User: How can a nanobody grip a site made largely of loops, where hydrophobic side chains lie among charges and backbone groups? The target is a sulfotransferase family protein from Desulforhopalus singaporensis.

Target: MVADRTNLFGYDRTHNVYLQHASAALTRELAGKKVFRDYYTFTIVRNPFTRLVSVYYYGFERHQKQYGSFENYILALPEILQNKSLFKGSHHIPQTYYTHIEGCPACDHIAYFEDLPKSLDPVRQRLHIDAPLKKLNTVYNPLRPDKPPEKIYSQAMIDTVNHVFQDDFKLLGYSQNPKRVAPLFEYIPSSSLRA

Starting nanobody: QVQLQESGGGLVQAGGSLRLSCAASGSIDSFDLMGWYRQAPGKQREFVAISQGVLTRYAGSVKGRFTISRDNAKNTVYLQMNSLEPEDTAVYYCNVEKNVNEYWGQGTQVTVSA

Backbone model:
């Protein structure tokens, strides 16, 4: 059951993408329909407003140099995302590129970051994992704003995120109001696309 | 900017059915968050059902009896209420969230007699 490493990791020259960052559609194409359907797949999604803060400040020095302030980064996203090479795998693109194909869920389970560890319970049960979740990859940046998204985002930034990431809000069940960070729905229904 | 008008309320016997409608006087797309809330006399307004795209969520007290749906061509959201109980007696309000703005209707009375 171990997939070929060149199919799951490394660079695919035909599509100019690193496989570990491939979209759901590209993964299905490269792995084949049978493998994609037969493997148990899951992912974790996050509120788009809090996610973009995390993305920008994770590589703060690089992102500040490349895009300027966080506000400049957000307001430039429509132009940044015209670069189609980012859609082969990137932290800057909508999450639905990794979770959905043509508006339908492409994963067996989509867990909400805001409801961890509970939102992973179905995955742990399916995979027979009894160990508690450990908090890993806790990268602190002291320059990251310590305030809620409604205090970080100007109205122009909110409008930009709501437009650019509309599918993240609507297909993953998040509110377009930055005051309401928690998911609006209990789960995202499974899709027959995996059949 | 969006105005909402509920209709379809009335008096019904326990075990009966009603269908509430909420007509919007503005542009509503299928991914706008739409919902129903209710307020009984002397009680706080409570959540009933919400819909966004293909996603739905119901209050535990109405799950299995009520169904939220929408007709985007008519800019209308519906609440089909089956197996009504006297405890469902309330004023029912339509709610829409579009971007950061929230809109409410005036409400429609539902009364369920024993």
């Amino acid at each position: 059951m171990v997939a070929d490493r060149t199919n799951l990791f490394g660079y695919d020259r035909t599509h100019n993408v690193y496989l570990q960052h491939a979209s759901a559609a590209l993964t299905r194409e490269l792995a084949g329909k049978k493998v994609f359907r037969d493997y148990y797949t899951f992912t974790i999604v996050r509120n788009p407003f809090t996610r973009l803060v995390s993305v920008y400040y994770y590589g703060f020095e690089r992102h500040q140099k490349q895009y300027g302030s966080f506000e400049n980064y957000i307001l430039a996203l429509p132009e940044i995302l015209q670069n189609k090479s980012l859609f082969k795998g990137s932290h800057h693109i909508p999450q639905t590129y990794y979770t959905h194909i043509e508006g339908c869920p492409a994963c067996d389970h989509i867990a909400y970051f805001e409801d961890l560890p509970k939102s992973l319970d179905p995955v742990r049960q399916r995979l027979h994992i009894d160990a508690p979740l450990k908090k890993l990859n806790t990268v602190y940046n002291p320059l990251r704003p310590d305030k809620p998204p409604e205090k970080i985002y100007s109205q122009a930034m909110i409008d930009t995120v709501n437009h650019v990431f509309q599918d993240d809000f609507k297909l993953l069940g998040y509110s377009q109001n930055p005051k309401r960070v928690a998911p609006l729905f209990e789960y995202i229904p499974s899709s027959s696309l995996r059949a | 900017q969006v105005q909402l008008q509920e209709s379809g309320g009335g008096l019904v016997q326990a075990g009966g059915s009603l269908r509430l409608s909420c007509a919007a006087s503005g542009s509503i797309d299928s991914f706008d968050l739409m919902g129903w809330y209710r307020q009984a006399p002397g009680k706080q307004r409570e959540f009933v059902a919400i819909s966004q795209g293909v996603l739905t969520r119901y209050a535990g007290s109405v799950k299995g009896r009520f169904t939220i749906s929408r007709d985007n061509a008519k800019n209308t959201v519906y609440l089909q209420m089956n197996s009504l109980e006297p405890e469902d007696t309330a004023v029912y309000y339509c709610n829409v969230e579009k971007n950061v703005n929230e809109y409410w209707g005036q409400g429609t009375q539902v009364t369920v007699s024993a």

Reply: It has to bury the greasy groups while giving the polar ones partners. All structures and outcomes here are computed, with no experimental confirmation. Changes are always in the binder, and numbering is sequential along each chain rather than by an antibody scheme.

User: In CDR1, F31 rests on target K170 and L171, and L33 on target L184. Summarise what F31W with L33E does to binding.

Reply: Predicted binding is greatly reduced, and no reliable pose emerges. Extra bulk or a charge beside leucine could be responsible, but the two changes cannot be separated.

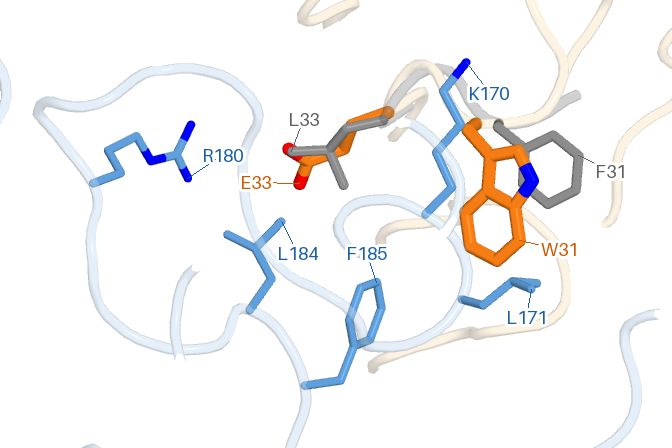
F31W and L33E overlaid on the parent pose, with old side chains gray, new ones orange, and target residues including K170, L171 and L184 blue. The close-ups each come from a single predicted structure, whose polar contacts are dashed; the text counts only contacts that most of the models share.

User: Q52 in CDR2 hydrogen-bonds to the backbone of target F169 and Y174 and touches K170 and F185. N99 in CDR3 grazes target N162, Q176 and N177. Where does Q52R with N99G stand?

Reply: Ahead in the prediction, so it becomes the parent sequence. R52 keeps the same contacts, G99 remains peripheral, and L33 gains target F185. Arginine may suit the backbone carbonyls better, though this variant isolates neither change.

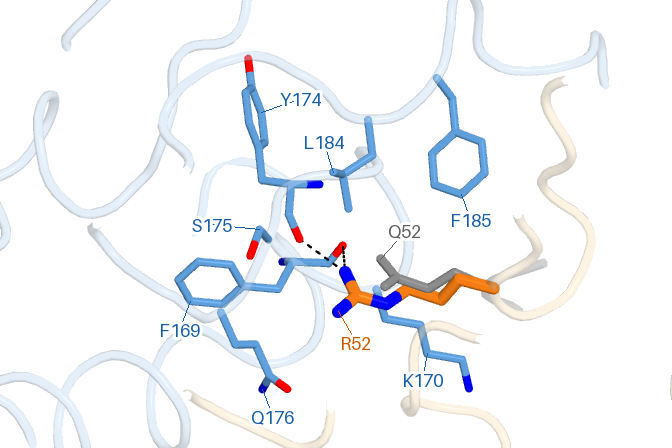
Q52R beside target F169, K170, Y174 and F185.

User: L55 in CDR2 lies against target F185 and P189, and the backbone of V100 in CDR3 hydrogen-bonds to target N177. Should I expect a boost from L55F with V100Y?

Reply: No, expect a decline. F55 adds target G173 and I188, while Y100 meets target I158, N177 and P178 without the hydrogen bond. R52 also loses target K170. The rings may add contact at the expense of fit.

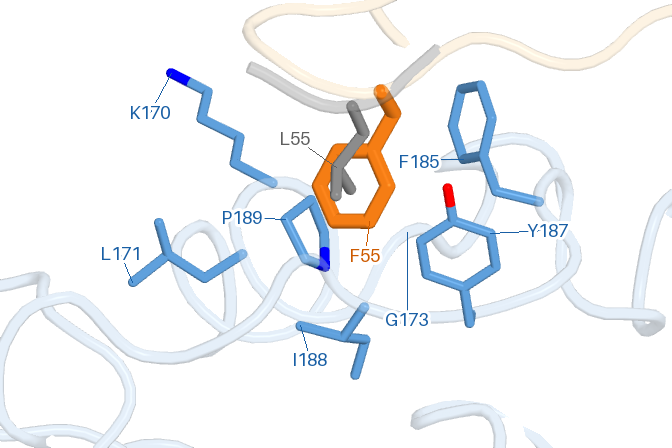
L55F beside target G173, F185, I188 and P189.

User: Any binding penalty from L55R, replacing that same leucine on target F185 and P189?

Reply: None; it's a predicted bonus, and it is carried forward. R55 still touches target F185 and hydrogen-bonds to the Y187 backbone. That bond plausibly outweighs the contacts lost, including those of L33 with target F185 and R52 with target K170.

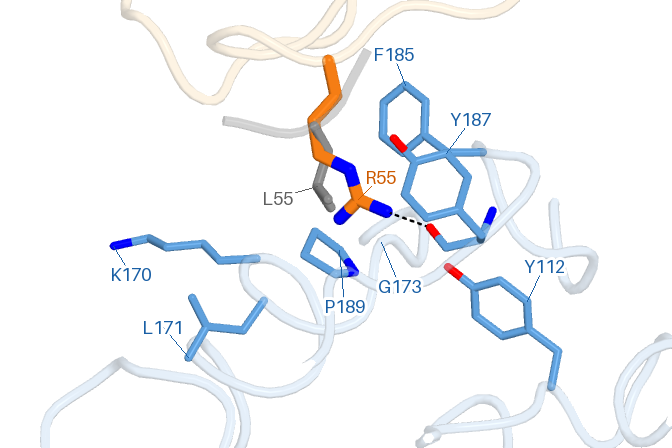
L55R beside target F185, Y187 and P189.

User: L33 sits against target L184. What is the consequence of L33V?

Reply: Predicted binding is essentially unaltered, so the parent sequence keeps leucine. V33 still reaches target L184, which may be all this position needs. R52 adds target L184 and a bond to the K170 backbone, and R55 adds target P189, without net benefit.

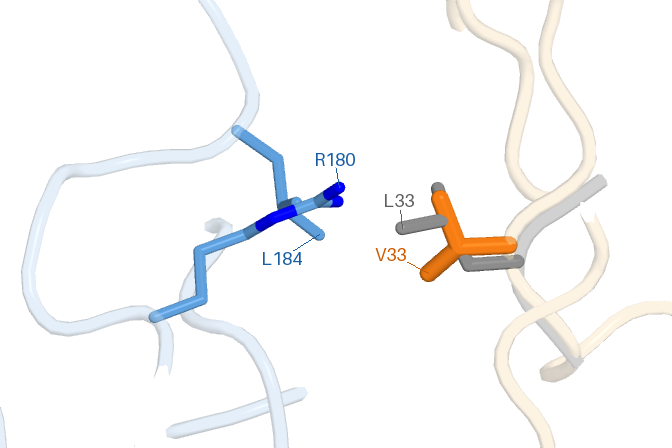
L33V beside target R180 and L184.

User: G99 only brushes target Q176 and N177. Where does G99R stand against the parent sequence?

Reply: About level in the prediction, and glycine stays. Arginine skims the same residues, apparently finding no useful partner.

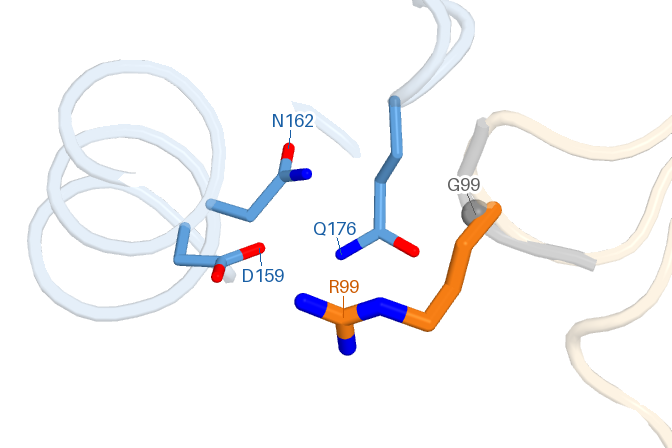
G99R near target D159, N162 and Q176.

User: Should G99D, at that same light contact with target Q176 and N177, boost binding?

Reply: No, expect a steep decline. Aspartate touches those residues just as lightly, so the contacts don't explain it. Since glycine and arginine are both tolerated, negative charge may be unwelcome here.

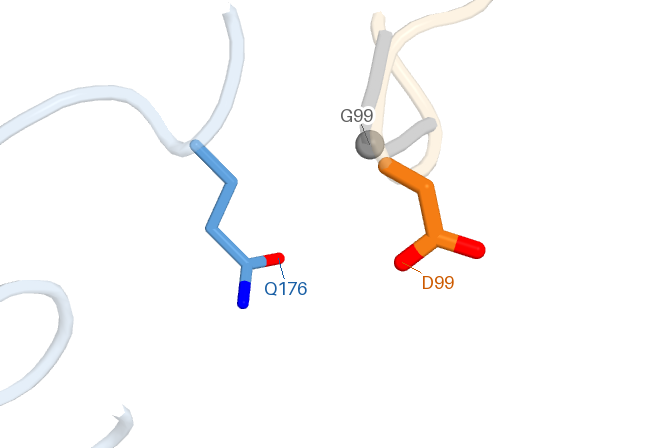
G99D near target Q176.

User: L33 contacts target L184, while R52 bonds to the backbone of target F169 and Y174 and leans on F185. Any penalty from L33V with R52Q?

Reply: Yes, a large predicted penalty. Q52 keeps target F185 but loses the backbone bonds, and V33 hardly reaches target R180 and L184. Because L33V alone is neutral, losing arginine is the likely cause. Glutamine does make those bonds in the starting design, so it may depend more on its neighbours.

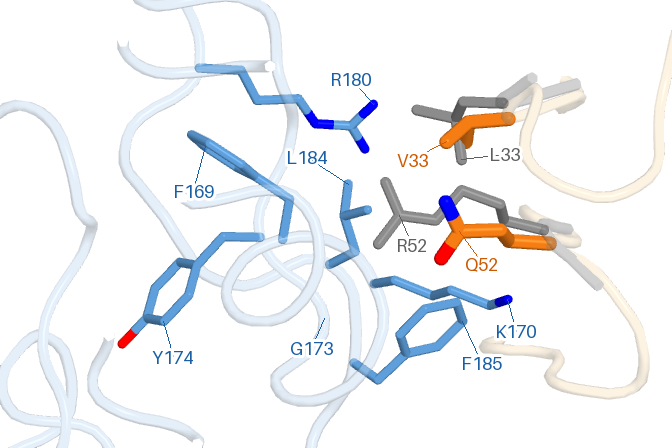
R52Q and L33V with target F169, Y174, L184 and F185.

User: V100 now skims target Q155, I158, Q176, N177 and P178. Summarise the effect of V100T.

Reply: Modelled binding is about the same, and valine stays. Threonine keeps those faint contacts and brushes target N162, but its hydroxyl seems to gain nothing.

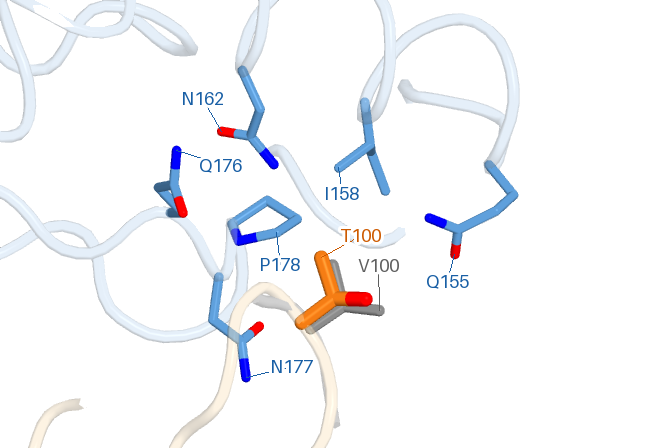
V100T among target I158, N162, N177 and P178.

User: F31 rests on target K170, while R55 touches target F185 and bonds to the Y187 backbone. Where does F31E with R55F stand?

Reply: Far behind the parent sequence in the prediction, with no dependable pose. Phenylalanine cannot donate a side-chain hydrogen bond, and glutamate gives up an aromatic surface; either could matter.

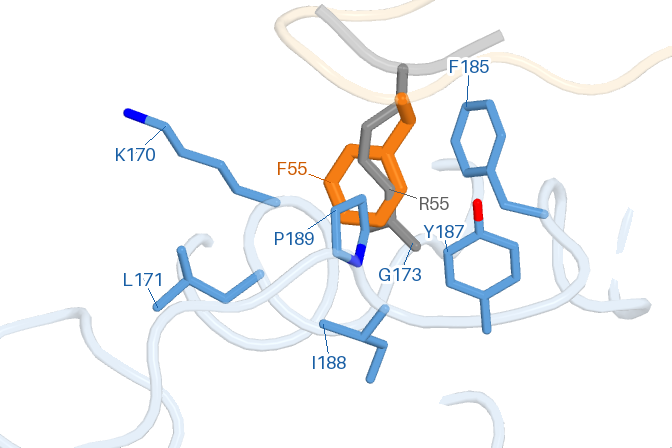
R55F beside target F185, Y187 and P189.

User: V54 in CDR2 has no consistent target contact, and V100 sits loosely by target I158 and its surroundings. Should I expect a boost from V54G with V100P?

Reply: Yes, a boost is predicted, and both changes join the parent sequence. P100 settles against target I158, while G54 still has no steady partner. R52 gains target L184 and R55 gains target P189. Proline may stiffen CDR3 and glycine may relax CDR2, but their shares are unknown.

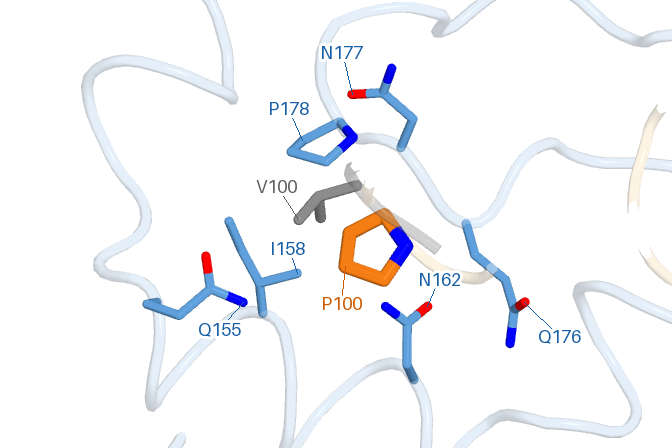
V100P beside target I158, N177 and P178.

User: L33 touches target L184, and I50 in CDR2 touches target L184 and F185. Any penalty from L33I with I50Y?

Reply: None predicted, and no bonus either, so neither is kept. Both hold their contacts, and Y50 adds a hydrogen bond to the target L184 backbone. Losses elsewhere may offset it: binder R57 stops packing against target L184 and E186, and framework K63 loses its salt bridge to target E186.

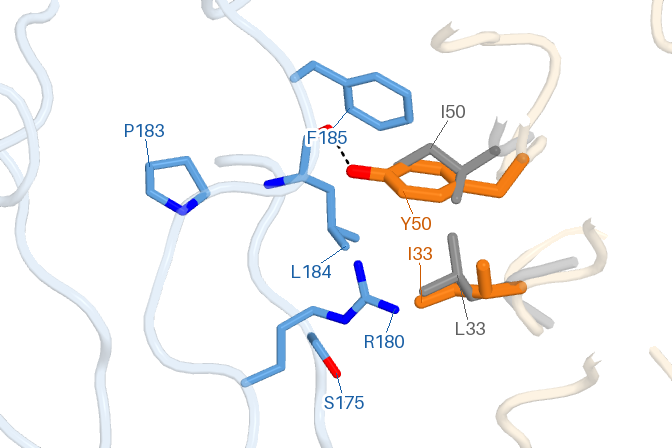
I50Y and L33I with target R180, L184 and F185.

User: R57 in CDR2 bonds to the target L184 backbone and lies along L184, F185 and E186. E97 in CDR3 hydrogen-bonds to target S175, touches N177 and forms a salt bridge with R180. What follows from R57H with E97D?

Reply: Sharply reduced predicted binding, with no convincing placement of the binder. Both replacements are shorter and may fall short of their partners, though neither can be blamed individually.

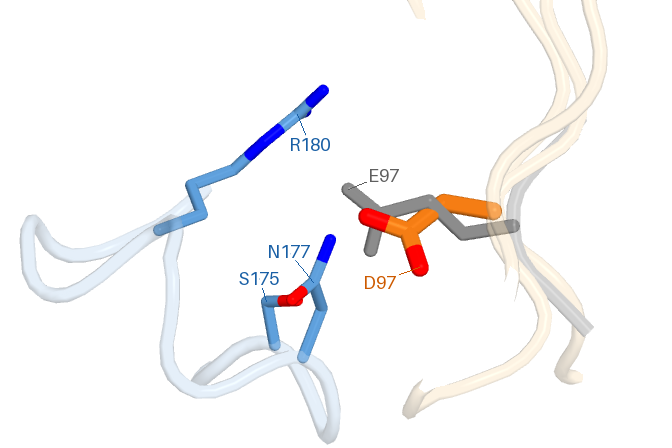
E97D overlaid on the parent pose beside target S175, N177 and R180.

User: L33 and I50 together cover target L184, with I50 also on target F185. Where does L33F with I50N stand?

Reply: Far behind in the prediction, and the pose is uncertain. Phenylalanine may crowd the patch, or asparagine may be too small and polar to cover it.

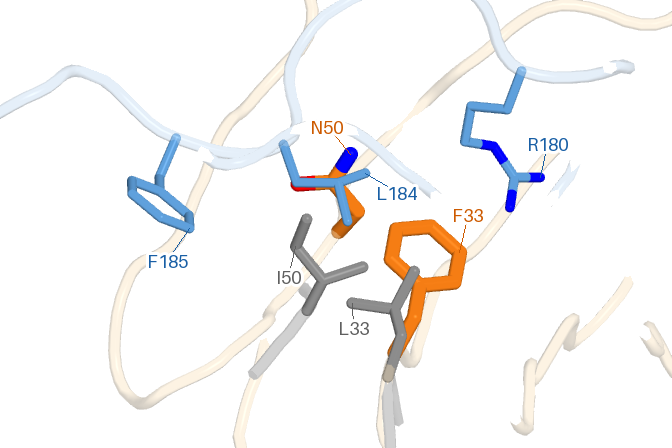
L33F and I50N with target R180, L184 and F185.

User: Should E97W alone, replacing the glutamate that meets target S175, N177 and R180, boost binding?

Reply: No, expect a large decline, with no trustworthy pose. Tryptophan cannot make the salt bridge, and its bulk probably fits poorly in this polar spot.

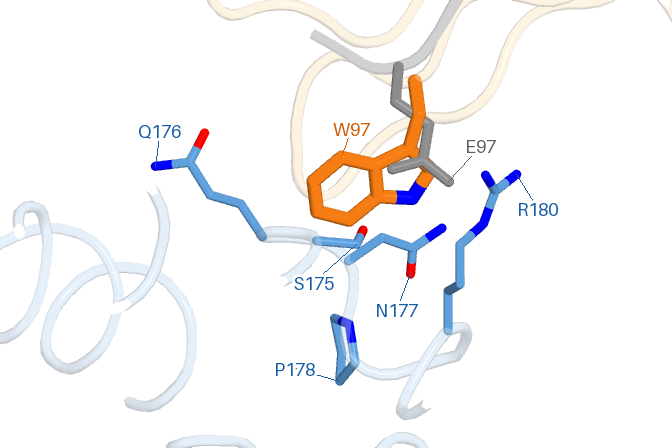
E97W overlaid on the parent pose beside target S175, N177 and R180.

User: Which design is best overall?

Reply: The one carrying Q52R, V54G, L55R, N99G and V100P, predicted to bind far better than the start, with a confidently modelled interface.

Its sequence: QVQLQESGGGLVQAGGSLRLSCAASGSIDSFDLMGWYRQAPGKQREFVAISRGGRTRYAGSVKGRFTISRDNAKNTVYLQMNSLEPEDTAVYYCNVEKGPNEYWGQGTQVTVSA

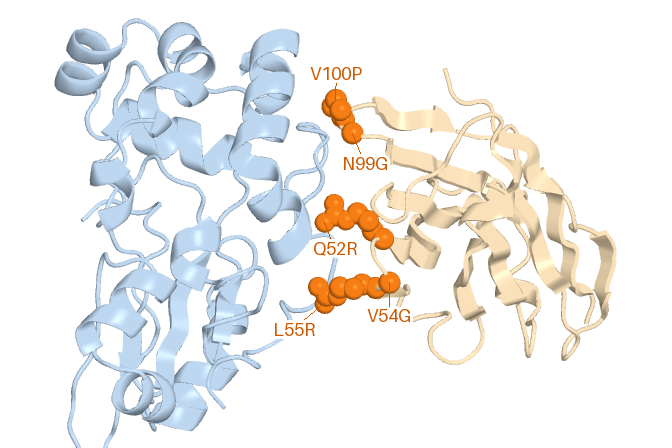
The final complex, with the target pale blue, the binder pale orange and side chains that differ from the start as orange spheres.

User: What does this target want from a binder?

Reply: The predictions favor hydrophobic cover for target L184 and F185, surrounded by long hydrogen-bond donors. Binder L33 and I50 supply the cover, with valine tolerated at 33, as is the I33 and Y50 pair. Arginines at 52, 55 and 57 lie against that patch while bonding to the target backbone.

They also favor glutamate at 97 facing target S175 and R180, with binder Y37 and E102 engaging R180 too. Around the edges, binder F31 meets target K170, K63 pairs with target E186, and P100, favored together with G54, rests on target I158.

They disfavor aspartate at 99, tryptophan at 97 and, alongside V33, glutamine at 52. Paired changes give less certain warnings against acids at 31 or 33, large rings at 33, 55 or 100, tryptophan at 31, asparagine at 50, and shorter side chains at 57 and 97.